# Recognition of the Providencia toxin CcdB by a helical minibinder

Target, CcdB: MQFIVYEYKRVSHYKMFIDVQSDIVDTPGRRMVIPLVESHNLSEIVNHLLFPIVKVNGNDYRVMTTELSSVSGSVMGEVIADISADADTIKNAINVLFWGI

Starting binder, 93 residues: SEAEKVFKELQKLAEKAMKLIRQGDPDSIKKARKILKEMAKLLKKMMQILDDLDDDDFPFAADAEGANDEEVLANRLAAQMQARFQKVADLLQ

Co-folded model of the target and the binder:
């Protein structure tokens, strides 16, 4: 579901990702996602419009927009949060990736 | 490649939908909504292409440098298709 944060079920430096795929598009078993990292690990990222900070359950995460990719539903774990309140921020970051770089 | 052909087709449909949205009359908006449905079908086709290319459930682990070049390209095209689809969908809501 769009703007739901899911646990990533693989061993990775990414522990979670946000689903950014439109809910109108029915693609069983595969979703477009952007991984999240704890913001303290990447505090030196300069472009905050491309890599915005979002709050997930009280903690700050960096949206790693350049890592936007598709994933199999088999790697999508438990629902961690709904961050649809940040939808415009995340959509803008995606637009910066394709139009403002 | 098949991924590039699907992307180019969606790109053309998105441009056509944007023109119709700018016209703004009810018939043009109705046509743009039909185009959005066709764009959704192309996104589904791209996801099927990615399923055929990706037998590995590690989309981030290899980083782009170590991944299959065809898969990397298809993922980047899929991301662009999703962004274009979302833009048209938002304008039509």
């Amino acid at each position: 579901m769009q703007f739901i944060v899911y646990e990533y079920k693989r061993v990775s430096h990414y522990k979670m990702f946000i689903d950014v795929q439109s809910d109108i598009v029915d693609t069983p078993g595969r979703r477009m996602v952007i991984p999240l990292v704890e913001s303290h690990n990447l505090s030196e990222i300069v472009n905050h419009l491309l890599f915005p900070i979002v709050k997930v359950n009280g903690n700050d995460y960096r949206v790693m927009t350049t890592e936007l990719s598709s994933v199999s539903g088999s790697v999508m774990g438990e629902v961690i949060a709904d961050i649809s309140a940040d939808a415009d921020t995340i959509k803008n970051a995606i637009n910066v990736l394709f139009w403002g770089i | 490649s098949e991924a590039e052909k699907v992307f180019k087709e969606l790109q053309k449909l998105a441009e056509k939908a944007m023109k119709l949205i700018r016209q703004g009359d009810p018939d043009s908006i109705k046509k743009a909504r039909k185009i959005l449905k066709e764009m959704a079908k192309l996104l589904k086709k791209m996801m099927q292409i990615l399923d055929d290319l990706d037998d590995d459930d590690f989309p981030f682990a290899a980083d782009a440098e170590g991944a299959n070049d065809e898969e990397v390209l298809a993922n980047r095209l899929a991301a662009q298709m999703q962004a274009r689809f979302q833009k048209v969908a938002d304008l039509l809501q």

The site spanned strands, loops and a helix of CcdB. The binder's helix 2 lay against target Val25, Thr27 and Arg30, the following loop reached Tyr8, Arg10 and Tyr14, and helix 3 ran from Ser70 past Met32 to Phe98. All structures and binding effects described here were inferred by computation, not observed.

Each round modified the incumbent, the best design so far. Substituted residues belong to the binder, and their contact partners to the target.

## Helix 3 and the preceding loop

Round 1 combined Q80S, K87Y and A89L. Gln80 had rested on Phe98, Lys87 had grazed Trp99, and Ala89 had no stable partner. The variant was predicted to bind more tightly and became the incumbent. Ser80 retained Phe98, Tyr87 packed against Trp99, and Leu89 reached Ile24. Better coverage of nonpolar surface probably helped, though no substitution was tested alone.

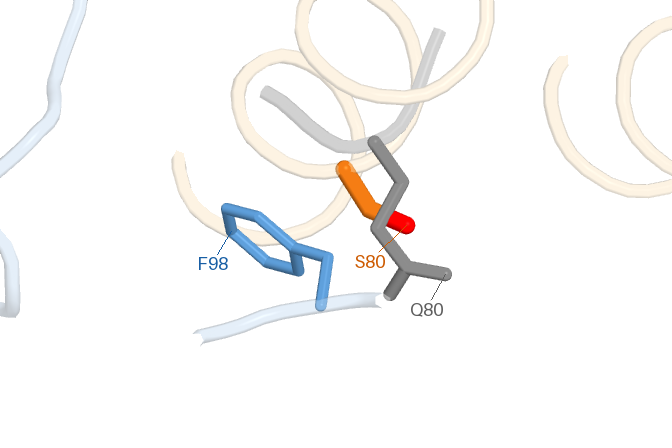
Q80S beside target Phe98, with the old side chain gray, the new one orange and target residues blue. The close-ups each come from a single predicted structure, whose polar contacts are dashed; the text goes by what most predictions agree on, which may be fewer bonds.

Round 2 introduced A61Y, Q86S and D90W. The Ala61 backbone had hydrogen-bonded to Glu67, Gln86 had bonded to Gln2, and Asp90 had paired with Lys91. The set was expected to reduce affinity sharply. No reliable binding mode emerged, perhaps because serine lacked glutamine's reach and tryptophan lacked aspartate's charge.

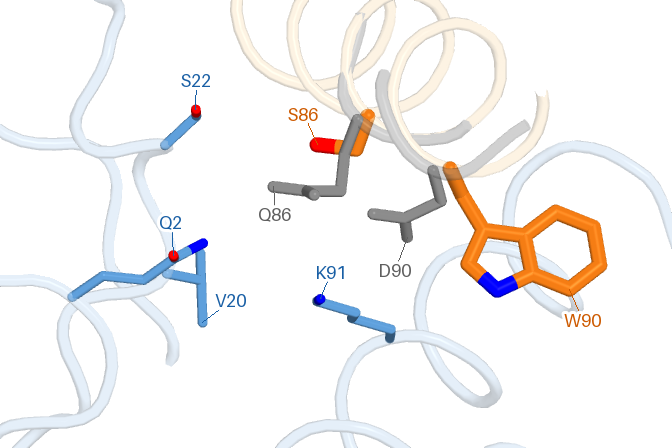
Q86S and D90W with target Gln2, Val20, Ser22 and Lys91.

In round 3, A40V and N75P replaced an alanine that skimmed Val25 and an asparagine hydrogen-bonded to Ser69 and Ser70. The pair was computed to be highly unfavorable, leaving the complex ill-defined. Proline cannot make those side-chain bonds and may also have distorted helix 3.

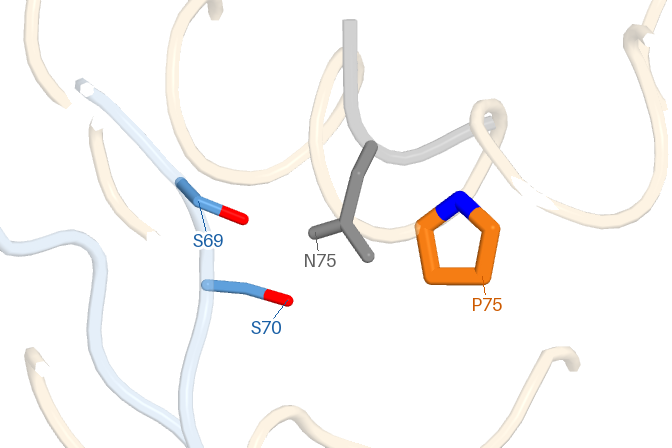
N75P overlaid on the earlier pose, beside target Ser69 and Ser70.

Round 4 tried A61I and Q86N, revisiting the backbone link to Glu67 and the glutamine touching Gln2 and Lys91. It underperformed badly in silico. Ile61 kept the backbone bond, but Asn86 only brushed Val20 and Ser22, suggesting that an amide one carbon shorter could not reach Gln2.

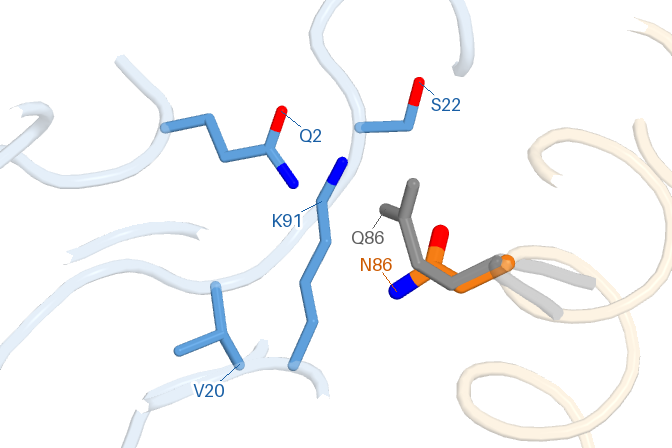
Q86N with target Gln2, Val20, Ser22 and Lys91.

## The surface around target Met32

Round 5 brought M47L, A62K, A78L and A79G. Met47 had spanned Thr27, Arg30, Arg31, Met32 and Ser70, while the alanines touched, respectively, Tyr14, Met32, and both Leu68 and Phe98. Much weaker binding was predicted, with no dependable placement. Branched leucine may have fitted poorly where flexible methionine lay, and glycine may have loosened the helix.

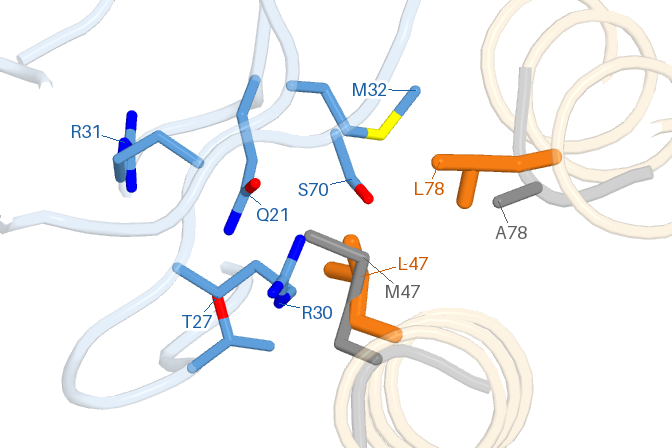
M47L and A78L near target Thr27, Arg30, Met32 and Ser70.

Round 6 paired D56G with Q82H. Asp56 had no lasting contact; Gln82 had packed on Gln21 and Met32 and bonded to the Val20 backbone. The variant outperformed the incumbent in silico and replaced it. His82 kept the packing without that bond, and Gly56 lightly touched Arg10. The ring may have fitted better, or glycine eased the loop; the contacts did not settle this.

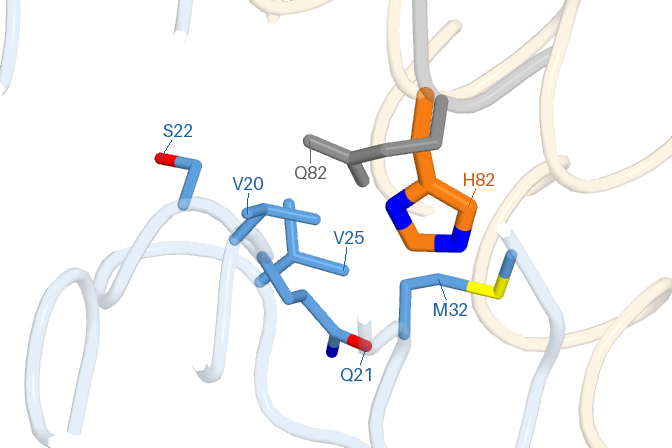
Q82H among target Val20, Gln21, Ser22, Val25 and Met32.

Round 7 installed A79F, A83W and Q86Y. Both alanines had touched Phe98, Ala79 also met Leu68, and Gln86 had bonded to Gln2. A large loss of affinity was predicted. Phe79 and Trp83 gained many contacts, including Ile94, but the Gln2 bond vanished, as did the salt bridge from binder Asp90 to Lys91. Bulky rings plausibly displaced a closely seated helix.

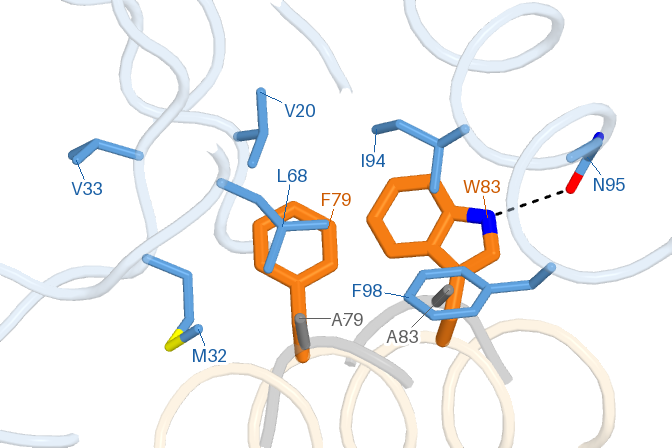
A79F and A83W near target Met32, Leu68, Ile94, Asn95 and Phe98.

## Target Arg30 and its surroundings

Round 8 combined L50Q, S80N and Y87E, at positions packing on Arg30, Phe98 and Trp99, respectively. This set was computed to be unfavorable. Gln50 left Arg30 to bond with Ser70, Asn80 and Glu87 both met Trp99, and binder Met47 lost Arg31 and Met32. The new polar contacts apparently did not repay the lost packing.

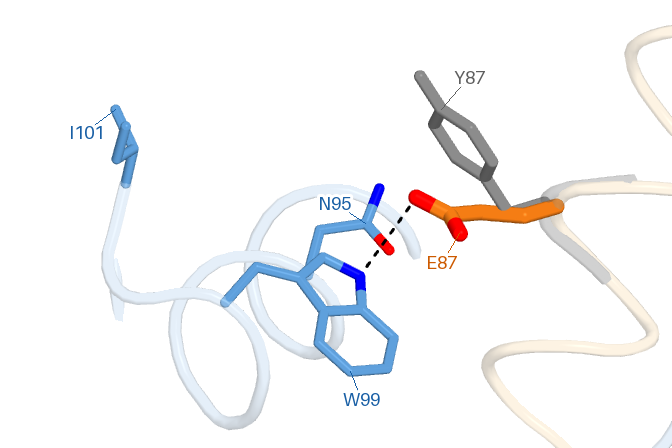
Y87E beside target Asn95, Trp99 and Ile101.

Round 9 made L50K and F60Y. Leu50 had leaned on Arg30, and Phe60 had occupied a pocket including Tyr8, Tyr14, Phe17, Val33, Pro35 and Val71. The variant was predicted to bind far more weakly. Lys50 put positive charge beside Arg30, and Tyr60 lost both valines. Repulsion and a poorly accommodated hydroxyl could each have contributed.

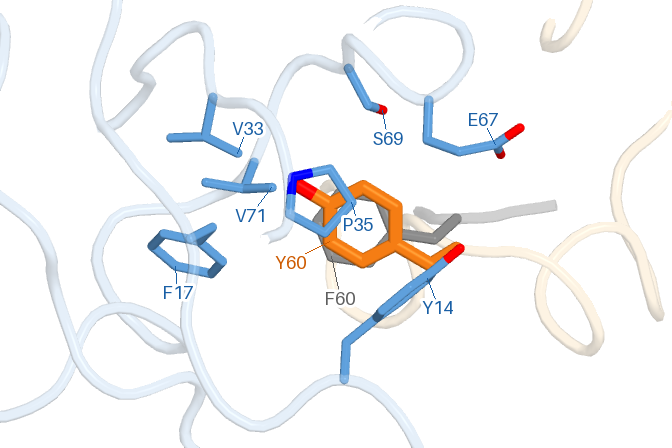
F60Y among target Tyr14, Phe17, Val33, Pro35 and Val71.

Round 10 comprised M47V, G56W, P59S and A79L. Met47 had covered Thr27 and Arg30 through Met32, Gly56 had grazed Arg10, Pro59 had met Ser69 and Val71, and Ala79 had touched Leu68 and Phe98. The variant fell far behind in silico and found no convincing orientation. Valine's short reach and added bulk at 56 and 79 were possible causes.

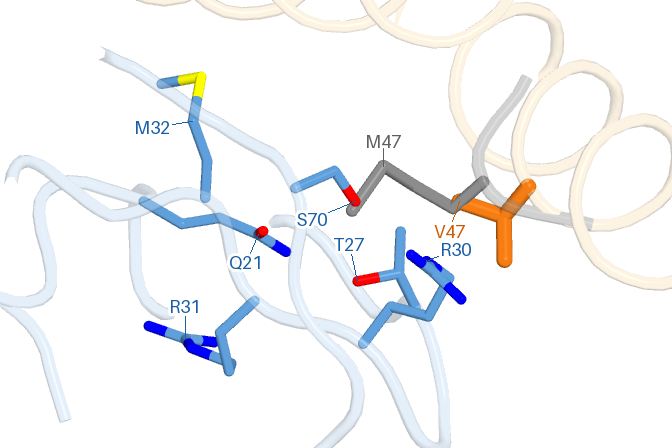
M47V near target Thr27, Arg30, Arg31 and Met32.

Round 11 tested L50V, D63Y and N75D. Leu50 had packed on Arg30, Asp63 had bonded to Ser12, and Asn75 to Ser69 and Ser70. The combination was expected to reduce affinity greatly, and its placement was uncertain. Aspartate lacks asparagine's hydrogen-bond donor, one possible liability among the changes.

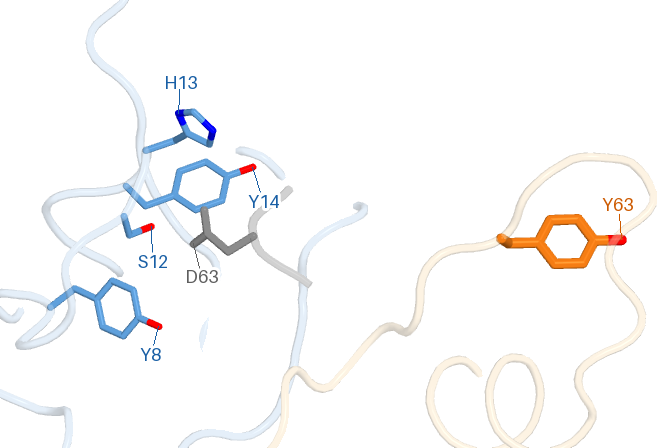
D63Y overlaid on the earlier pose, near target Tyr8, Ser12, His13 and Tyr14.

## Helix 2 and the loop's edges

Round 12 introduced L43F and A61P, where Leu43 had touched Val25 and the Ala61 backbone had bonded to Glu67. Predicted affinity was essentially unchanged, so the incumbent stayed. Phe43 added Gln21 and Met32, and Pro61 packed on Glu67 without the bond. Gains may have been offset by losses, including binder Phe85's contact with Ser22.

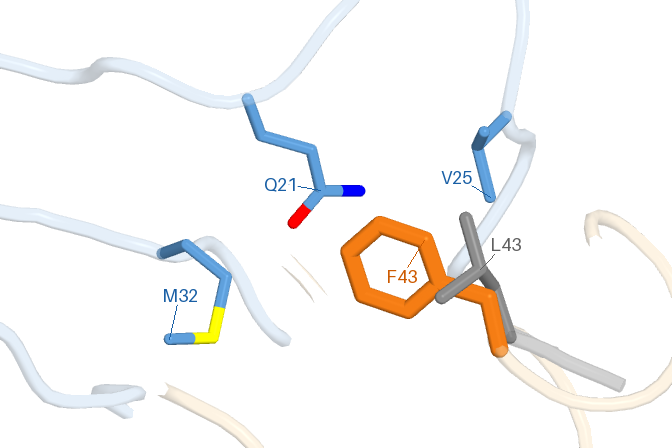
L43F with target Gln21, Val25 and Met32.

Round 13 repeated L43F and A61P, alongside D63E and L77Q. Asp63 had bonded to Ser12, whereas Leu77 had no steady partner. These four were expected to enhance affinity and were all carried forward. Phe43 now also reached Thr27, and Glu63 kept Ser12 while bonding to the side chain and backbone of His13. Given round 12, glutamate's extra reach was the likeliest explanation, although Gln77, still off the interface, may have contributed.

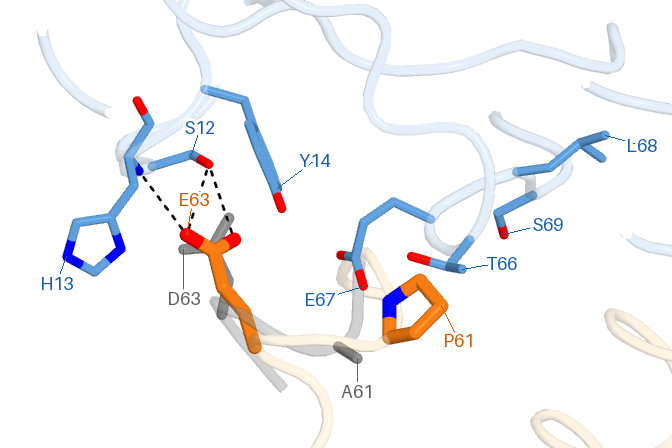
D63E and A61P near target Ser12, His13, Tyr14 and Glu67.

In round 14, D54A and D57S removed the carboxylates paired with Arg30 and Arg10, respectively. The change was computed to be strongly unfavorable, and no trustworthy complex formed. At least one of these salt bridges probably helped anchor the loop.

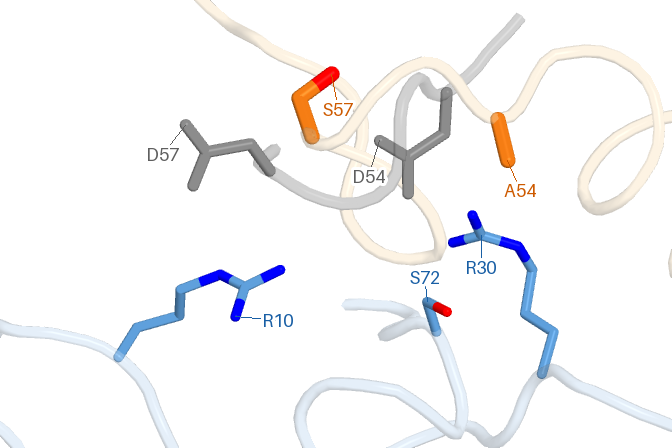
D54A and D57S overlaid on the earlier pose, with target Arg10, Arg30 and Ser72.

Round 15 combined L10F, A62S, E71L and H82Y. Leu10 and Glu71 had no persistent contacts, the Ala62 backbone had bonded to Glu67, and His82 had touched Gln21 and Met32 while bonding to the Ser22 backbone. Far weaker binding was predicted, with the arrangement unresolved. Tyrosine may have been too large, or the remote changes may have disturbed the fold.

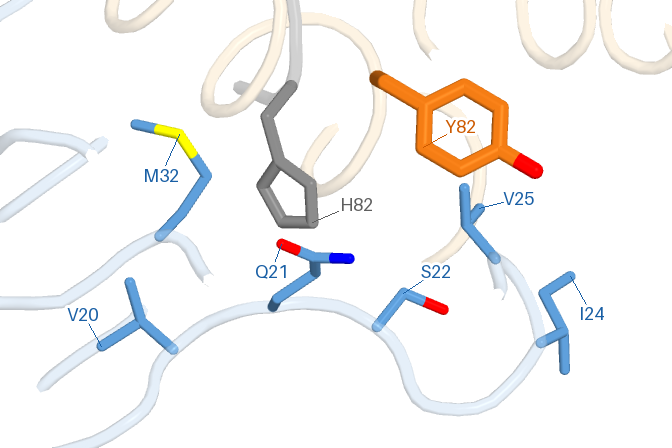
H82Y overlaid on the earlier pose, near target Gln21, Ser22 and Met32.

Round 16 applied K44N, L50W, P61R and L89F. Lys44 had packed on Val25 and Thr27, Leu50 on Arg30, Pro61 on Glu67, and Leu89 on Ile24. The variant underperformed by a wide margin in silico. Asn44 traded Val25 for a bond to the Asp26 backbone, Trp50 and Phe89 kept their predecessors' partners, and Arg61 scarcely met Glu67. Binder Glu63 lost its His13 bonds, suggesting that the loop had shifted.

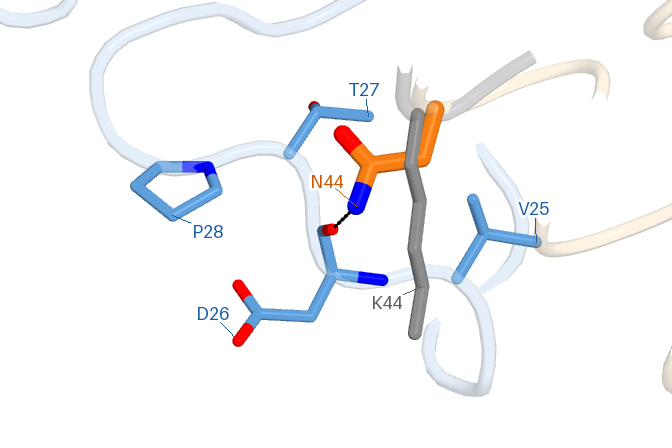
K44N with target Val25, Asp26, Thr27 and Pro28.

## The interface as a whole

The best design, from round 13, was predicted to bind far more tightly than the starting one, with a confidently modelled interface. It carried L43F, D56G, A61P, D63E, L77Q, Q80S, Q82H, K87Y and A89L.

Its sequence: SEAEKVFKELQKLAEKAMKLIRQGDPDSIKKARKILKEMAKLFKKMMQILDDLDDGDFPFPAEAEGANDEEVLANRQAASMHARFQYVLDLLQ

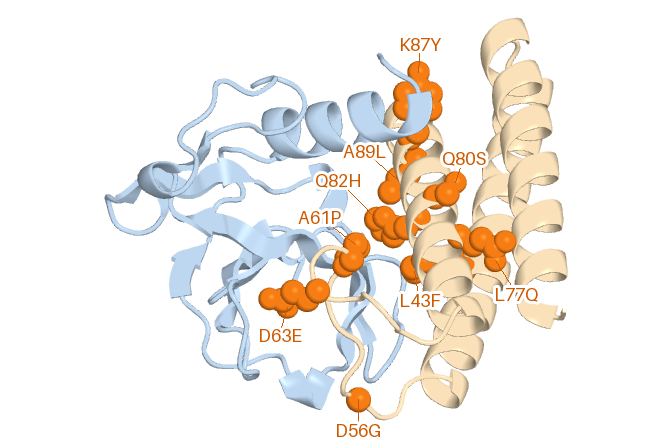
The final complex, with the target pale blue, the binder pale orange and side chains differing from the start as orange spheres.

Although substitutions were only tested in groups, the predictions favored a consistent pattern. Nonpolar packing came from binder Phe60 in the Tyr14 and Phe17 pocket, flexible Met47 and aromatic Phe43 near Met32, Leu50 against Arg30, and Leu89 against Ile24. Along helix 3, small residues at 79, 80 and 83 suited Phe98, with His82 by Gln21 and Tyr87 finally resting on Asn95 and Ile101.

The favored polar contacts were binder carboxylates at 51 and 54 for Arg30, 57 for Arg10 and 90 for Lys91, together with Asn75 for the serine pair, Gln86 for Gln2, and Glu63 for Ser12 and His13. The predictions argued against neutralizing the acidic loop, placing positive charge beside Arg30, adding a hydroxyl at 60, shortening residues 47 or 86, and crowding the helix face that met Phe98.